Designing a minibinder against a TerB family tellurite resistance protein

The binder covers a mostly helical surface on a TerB family tellurite resistance protein from a Saprospiraceae bacterium, where aromatic and aliphatic side chains lie among charged ones. All structures and binding outcomes here are computed predictions, and none comes from an experiment.

Target sequence: MSNVFRSIKDSEYQQILDAVPLIAILIGAADDHFDPVEKEWAKKIVHIRTFAHDIDLKPIYQDLEPEFEKRLNALWKELPKTSAERNKNISSRLSGLNVIFPKLHPRIASGIYEGLLDYAEQIAKASGGFMRMLSVSQEENEWIGLPMLDPVFFEDEEE

Starting binder, 68 residues: GMSVEEQLRKLFDETADLSEEEQYKRVLKAYLSSLGGNPTDDDRQQAELVLADVWLRYERRRARRRRR

Predicted complex (target, then binder):
């Protein structure tokens, strides 16, 4: 666990790691099926972020990647089988980040928050075909913005 | 002329013998260079989305997944 996360418990850091596969399921399995193509897309983004992401946030993905597929599959088996109950459960779990983010430096929390939003959008693109952004289902639209998370803003060198 | 996206896809093709990480780094460098000047933090965040999309399209083509 990177030095920037010393202010939180190991279990809280694990909740940050788990947010990634939970979002993959929330967005990618909206119709009760988690397509192998969507799983590959979910894994690819995590892999890219181990070397092509914010320097302070890369450790999250470097820690996650070796266990990502195993964790994704474990969560998929553990979660409720209907999308309505599953999405509600995932939403409840993700909202736990609202207690965790205030314990981090605002720049770090904002970066994680923005990274999770980007991730949800990327998964939605994978699930919807070439014009995914223009034809995203109503159910996917409701979750892509991650409404269970309190927005985290950080004004760095702007002001 | 050829779009930046098309140029990046061709670069992925030309570097197929390299590791995925080295392919990605080369394409990222080319993309950031195409922006001119000094890339901002917003430019770097946008680059991640663009390159992830280009990379996925490249892999779909290389995997020969023709289920359309």
């Amino acid at each position: 666990m990177s030095n920037v996360f010393r202010s939180i418990k190991d279990s809280e850091y694990q909740q940050i790691l788990d947010a990634v596969p939970l979002i993959a399921i929330l967005i990618g399995a909206a119709d009760d099926h988690f397509d192998p193509v969507e799983k590959e897309w979910a894994k690819k983004i995590v892999h890219i972020r181990t070397f092509a992401h914010d320097i302070d946030l890369k450790p999250i993905y470097q820690d996650l990647e070796p266990e990502f597929e195993k964790r994704l599959n474990a969560l998929w088996k553990e979660l409720p089988k209907t999308s309505a109950e599953r999405n509600k459960n995932i939403s409840s779990r993700l909202s736990g980040l609202n207690v965790i983010f205030p314990k981090l430096h605002p720049r770090i929390a904002s970066g994680i928050y923005e990274g999770l939003l980007d991730y949800a959008e990327q998964i939605a693109k994978a699930s919807g075909g070439f014009m995914r952004m223009l034809s995203v289902s109503q159910e996917e639209n409701e979750w892509i913005g991650l409404p269970m998370l309190d927005p985290v803003f950080f004004e760095d060198e702007e002001e | 002329g050829m779009s930046v996206e098309e140029q990046l896809r061709k670069l992925f093709d030309e570097t197929a013998d390299l590791s995925e990480e080295e392919q990605y780094k080369r394409v990222l460098k080319a993309y950031l260079s195409s922006l001119g000047g000094n890339p901002t933090d917003d430019d770097r965040q946008q680059a991640e989305l663009v390159l992830a999309d280009v990379w996925l399209r490249y892999e779909r083509r290389r995997a020969r997944r023709r289920r359309r």

At the start, binder helix 2 lays Tyr24 against target Ile48, Phe51 and Ala52. Helix 3 adds packing through Trp55 and Leu56, while its Glu48 and Glu59 form salt bridges with target Arg49 and Lys44. Each mutant is compared with the reference, meaning the best design so far, and every replacement is in the binder.

For this binder, Gln45→Arg is predicted to help binding. The glutamine on helix 3 has no lasting target contact, whereas arginine packs against target Glu114 and Asp118 and forms salt bridges with both. A long, positive side chain seems to suit this acidic patch, and the mutant becomes the reference.

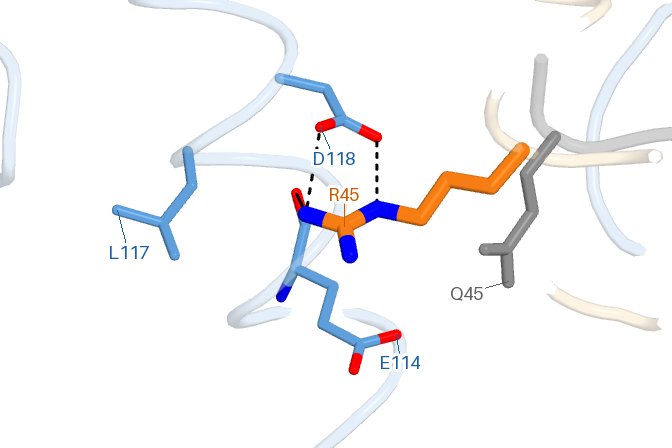
Gln45→Arg near target Glu114, Leu117 and Asp118, with the old side chain gray, the new one orange and target residues blue. In every panel, a dashed line is a polar contact in that particular model; the text follows the consensus of the predictions, so the two can differ.

The Tyr24→Phe mutant is one to drop, with far worse predicted binding. Tyrosine rests on target Ile48, Phe51 and Ala52, but with phenylalanine the binder cannot be placed reliably. Only a hydroxyl is removed, and the contacts do not explain why it matters.

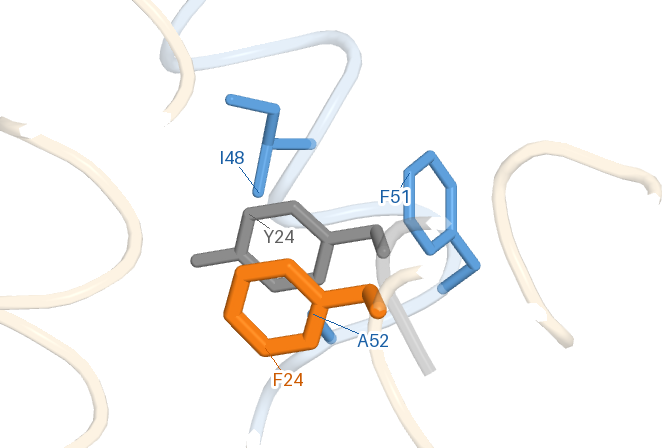
Tyr24→Phe beside target Ile48, Phe51 and Ala52.

With Arg57→Ala and Arg61→Glu, the binder is predicted to bind more tightly, and both are kept. Neither helix 3 position holds a target contact before or after, but binder Asp53 gains a salt bridge to target Lys125. Less positive charge nearby may favor that pairing, though the two effects cannot be separated.

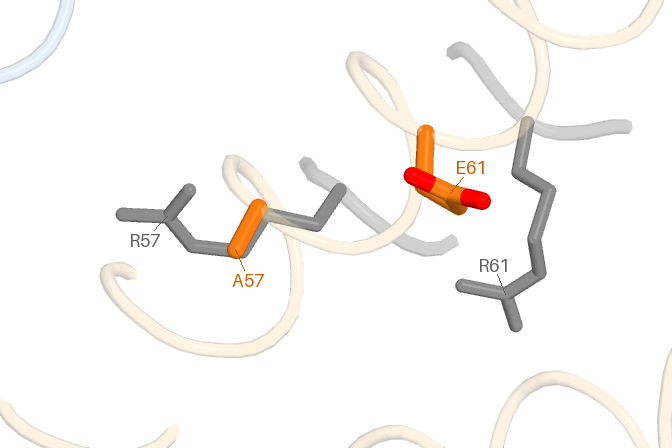
Arg57→Ala and Arg61→Glu, with no target residue close enough to draw.

Tyr24→Phe, set against this new reference, is again a far weaker binder in the model. No dependable pose replaces the tyrosine's packing on target Ile48, Phe51 and Ala52, so the reference stands.

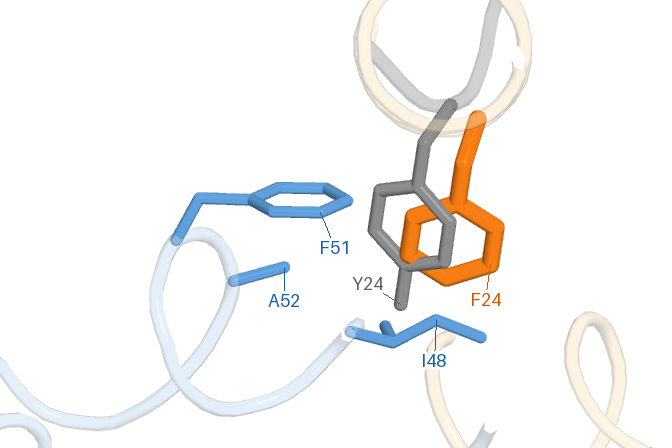
Tyr24→Phe laid onto the earlier pose, by target Ile48, Phe51 and Ala52.

Together, Tyr24→Phe, Leu51→Val and Ala52→Thr help predicted binding, and all are carried forward. Phe24 keeps the tyrosine's partners, and binder position 51 still has no steady target contact. Binder position 52 switches from target Gln122 to Ile48, while binder Glu48 gains a salt bridge to target Arg49 and binder Arg60 meets target Trp41. Since phenylalanine fares badly alone, one or both beta-branched replacements probably adjust the packing to accommodate it.

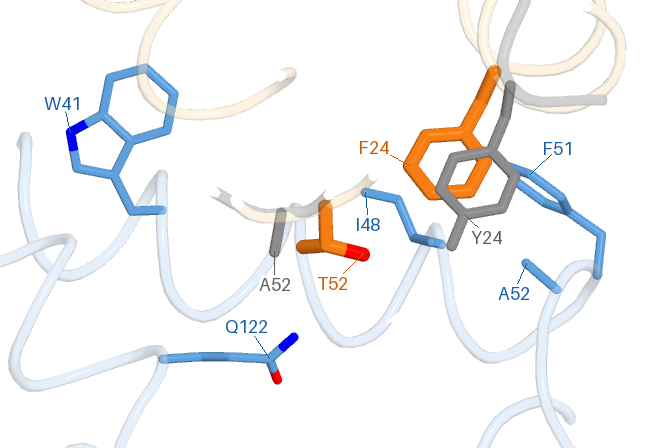
Tyr24→Phe and Ala52→Thr among target Trp41, Ile48, Phe51, Ala52 and Gln122.

The mutant with Thr52→Tyr, Leu56→Ile, Glu59→Gln and Arg64→Ser is dropped, being modelled to bind far worse, with no trustworthy pose. In the reference, Thr52 touches target Ile48, Leu56 touches target Trp41 and Ile45, and Glu59 pairs with target Lys44, while Arg64 has no steady partner. Crowding by tyrosine or loss of the salt bridge could be responsible.

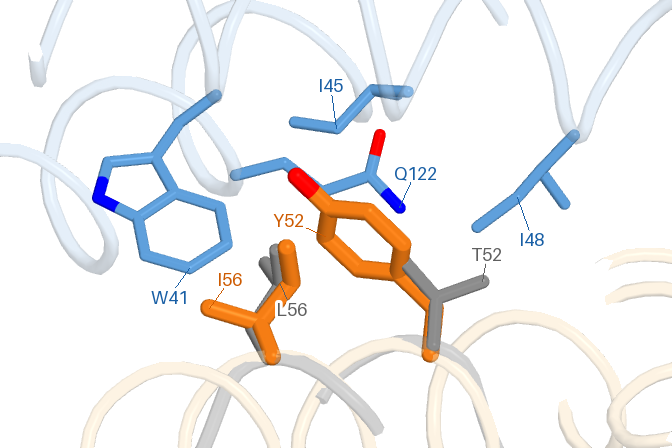
Thr52→Tyr and Leu56→Ile laid onto the earlier pose, by target Trp41, Ile45, Ile48 and Gln122.

With Phe24→Arg, the binder is expected to bind far less tightly, so phenylalanine stays. Its ring covers target Ile48, Phe51 and Ala52, whereas the arginine mutant finds no convincing placement. Burying a charge against that nonpolar patch is likely costly.

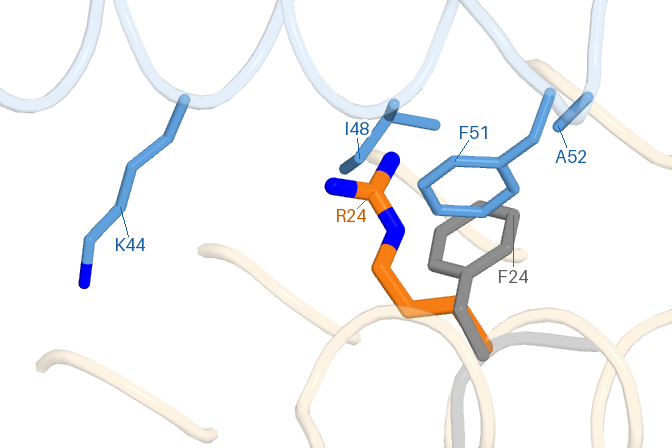
Phe24→Arg laid onto the earlier pose, by target Lys44, Ile48, Phe51 and Ala52.

Combining Glu21→Tyr, Arg45→Glu, Glu59→Gln and Arg64→Ala gives a far weaker predicted binder than the reference, and the set is discarded. The pose is uncertain, but the replacements alter the residue lying on target Phe51 and remove the charges that pair with target Glu114, Asp118 and Lys44. Repulsion between binder Glu45 and the acidic patch is one plausible contributor.

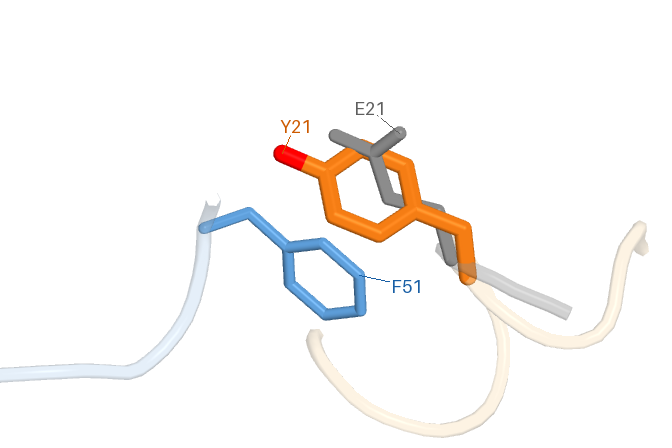
Glu21→Tyr laid onto the earlier pose, beside target Phe51.

For this binder, Arg45→Pro with Arg60→Glu greatly hinders modelled binding, and neither is kept. Position 45 loses its salt bridges to target Glu114 and Asp118, and position 60 leaves target Trp41. Binder Glu48 also lets go of target Arg49 and His53, although binder Trp55 gains target Phe51. Proline may additionally distort helix 3, since it lacks a backbone hydrogen bond donor.

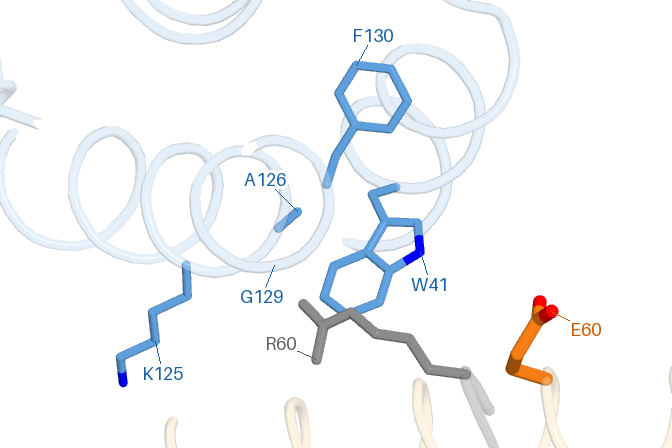
Arg60→Glu near target Trp41, Lys125, Ala126 and Phe130.

The Glu48→Lys and Glu59→Ala mutant is rejected for far worse computed binding. Binder Glu48 normally pairs with target Arg49 and hydrogen bonds to His53, while binder Glu59 pairs with target Lys44 and leans on Trp41. Losing both salt bridges without compensation may be why no reliable pose emerges.

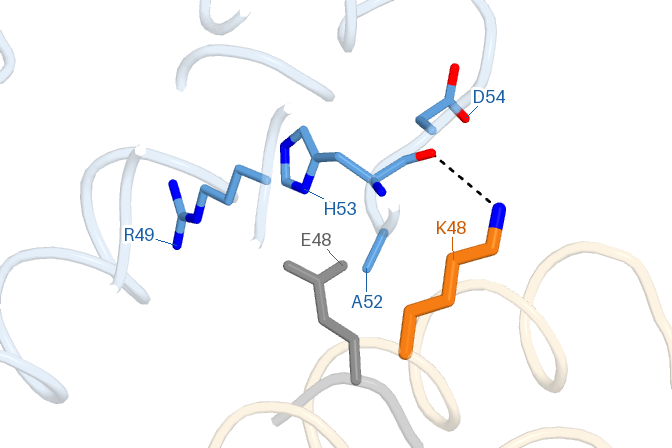
Glu48→Lys near target Arg49, Ala52, His53 and Asp54.

With Glu21→Leu, the binder is predicted to hold the target far less tightly, so the reference is unchanged. This helix 2 glutamate lies against target Phe51, which might seem a natural partner for leucine. Yet the mutant has no well-defined pose, a result that contact does not explain.

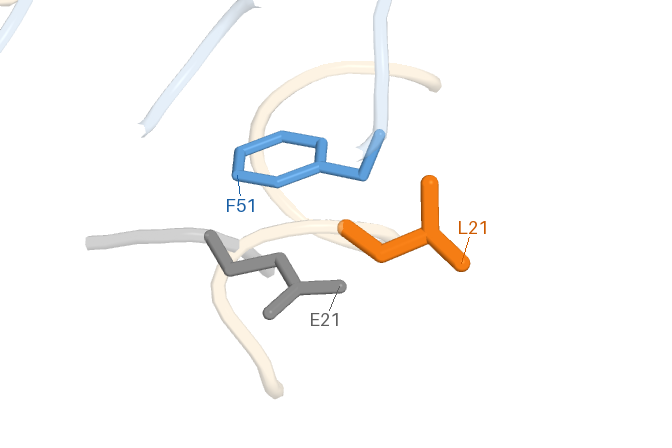
Glu21→Leu beside target Phe51.

The Arg60→Tyr mutant, set against the reference, is a roughly equivalent binder in the model and is not adopted. Tyrosine keeps target Trp41 and adds Val37 and Phe130, but binder Arg45 loses its salt bridge to target Glu114. The broader packing and the lost pairing may cancel.

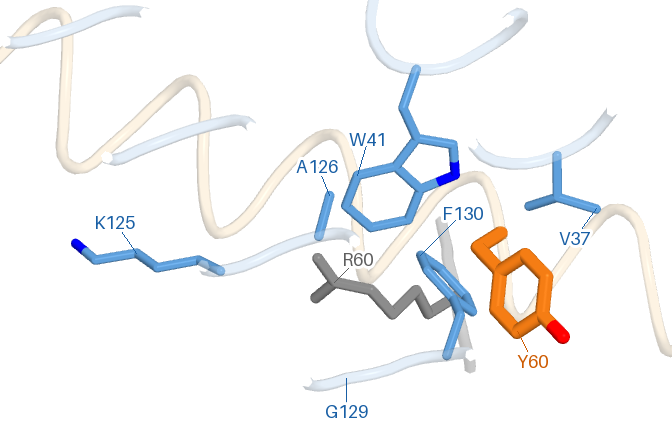
Arg60→Tyr among target Val37, Trp41, Lys125 and Phe130.

Glu21→Phe strongly hinders predicted binding and is set aside. The ring touches target Phe51 as the glutamate does, while binder Arg45 loses its hold on target Glu114. Pairing two aromatic rings apparently does not make up for removing the glutamate.

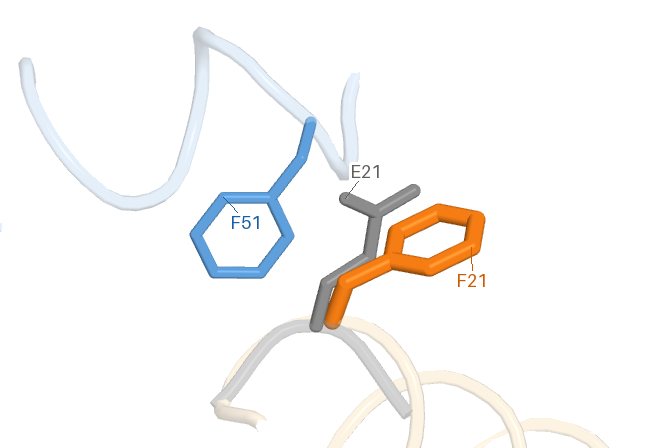
Glu21→Phe beside target Phe51, with the old binder laid onto the new pose.

The Glu21→Trp mutant is another to drop, with far worse modelled binding. It too packs against target Phe51, and nothing changes elsewhere, so the contacts offer no explanation. Taken with leucine and phenylalanine, it suggests that the glutamate's charge or polarity matters here.

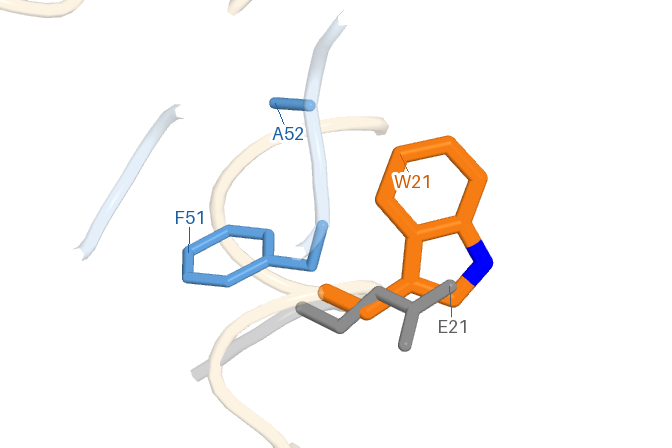
Glu21→Trp by target Phe51 and Ala52, with the old binder laid onto the new pose.

With Phe24→Asn, computed binding is far weaker, and the replacement is discarded. The mutant cannot be positioned with confidence. A small polar amide presumably cannot cover target Ile48, Phe51 and Ala52 as a ring does.

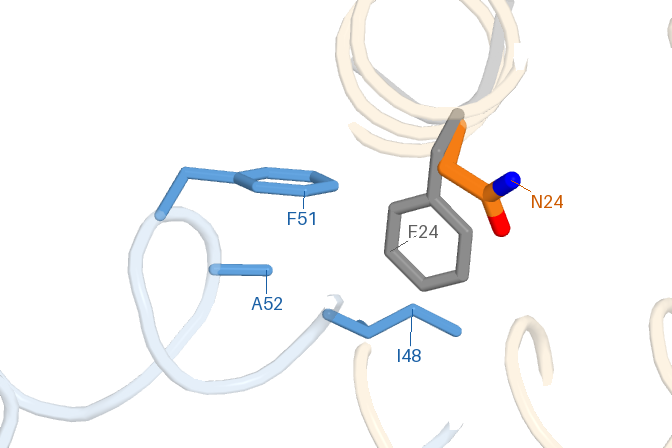
Phe24→Asn laid onto the earlier pose, by target Ile48, Phe51 and Ala52.

The mutant carrying Glu20→Asp, Glu48→Arg, Leu49→Lys and Glu59→Leu is a stronger predicted binder than the reference and takes its place. Where Glu20 only grazes the target, Asp20 forms a salt bridge with target Lys44, hydrogen bonds to His47 and packs against His47 and Phe51. Binder Lys49 trades leucine's packing on target Asp118 and Gln122 for a salt bridge to Asp118. Binder Arg48 gives up the pairing with target Arg49 and only brushes the surface, and binder Leu59 keeps target Trp41 but loses Lys44.

The pose also shifts, taking binder Phe24 off target Ile48 and binder Arg45 off target Glu114, and bringing binder Asp53 near the like charge of target Asp118. The new salt bridges may offset these costs, but no single replacement can be credited.

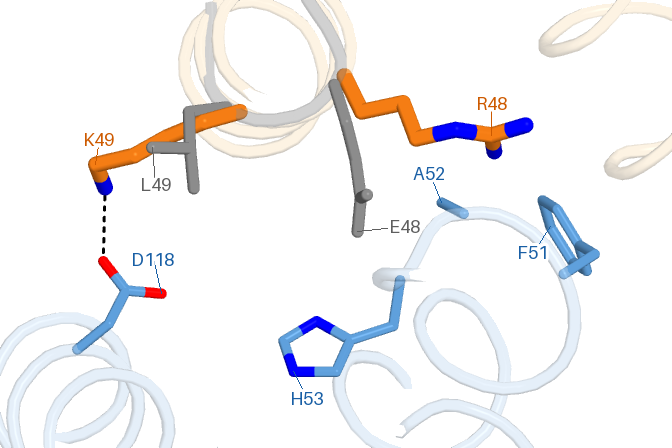
Glu48→Arg and Leu49→Lys by target Phe51, Ala52, His53 and Asp118, with the old binder laid onto the new pose.

For this binder, Trp55→Leu is predicted to help binding and is kept. Leucine retains target Ile48 and gives up Phe51. Binder Asp20 and Leu59 now reach target Ile48 too, and binder Leu56 meets target Trp41, although Asp20 loses target His47 and Phe51. The smaller side chain may let its neighbors settle closer around that isoleucine.

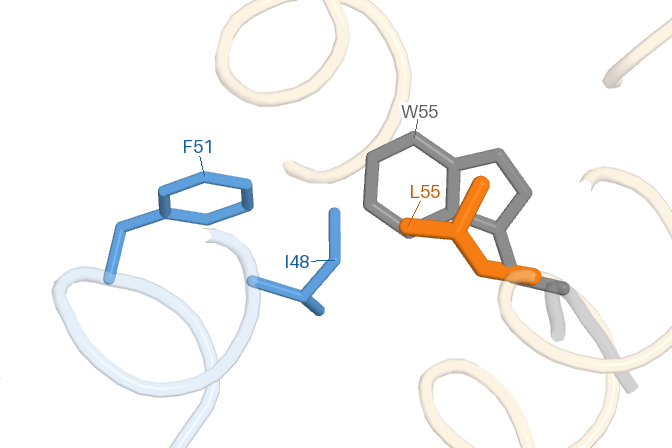
Trp55→Leu beside target Ile48 and Phe51.

The Leu59→Tyr, Arg60→Lys and Arg68→Ile mutant is dropped, with far worse predicted binding. Position 59 moves from target Ile48 to Lys44. Binder Lys60 keeps target Trp41 and Ala126 but lacks arginine's contact with Lys125 and hydrogen bond to Gln122. Binder Arg48 loses its hydrogen bonds to the target backbone, and loop position 68 has no steady partner either way. The lost hydrogen bonds and nonpolar packing are plausible causes, though none is isolated.

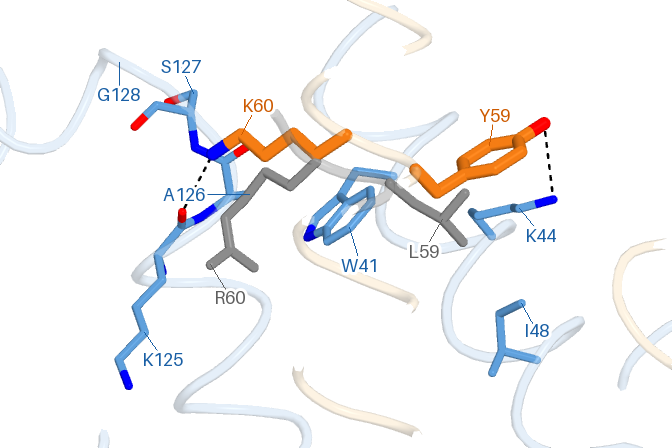
Arg60→Lys and Leu59→Tyr among target Trp41, Lys44, Ile48, Lys125 and Ala126.

The best design overall is the reference produced by Trp55→Leu. It is predicted to bind far better than the start, with a confidently modelled interface.

Final sequence: GMSVEEQLRKLFDETADLSDEEQFKRVLKAYLSSLGGNPTDDDRRQARKVVTDVLLAYLRERARRRRR

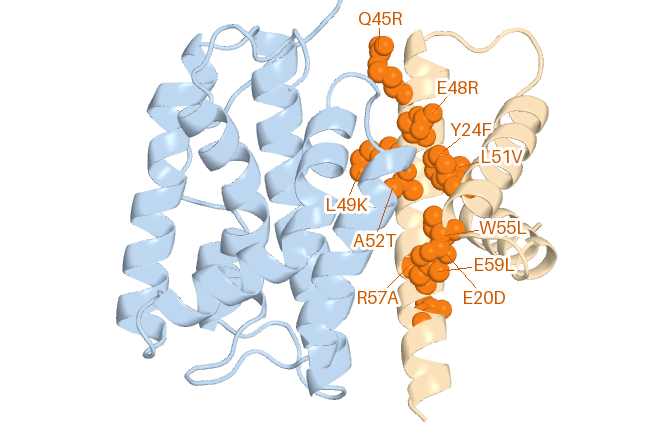
The final complex, with the target pale blue, the binder pale orange and side chains that differ from the start as orange spheres.

The predictions favor a nonpolar core, with an aromatic ring at binder position 24 over target Phe51 and Ala52, and leucines at binder positions 55, 56 and 59 around target Ile48. Phenylalanine at 24 is favored only in the company of binder Val51 and Thr52. Around that core, they favor binder Asp20 paired with target Lys44, binder Glu21 beside target Phe51, and binder Arg48 hydrogen bonding to the backbone of target Phe51 and Ala52. Binder Arg60 lies on target Trp41 and bonds to Gln122, though tyrosine does about as well in an earlier background. Binder Arg45 helps when introduced opposite the acidic patch, and Lys49 arrives in a favorable group, but neither keeps a steady contact in the final model.

The predictions argue against large hydrophobic residues at binder position 21 and against arginine or asparagine at 24. Glutamate or proline at 45 and tyrosine at 52 or 59 also deserve caution, although they appear only in combinations.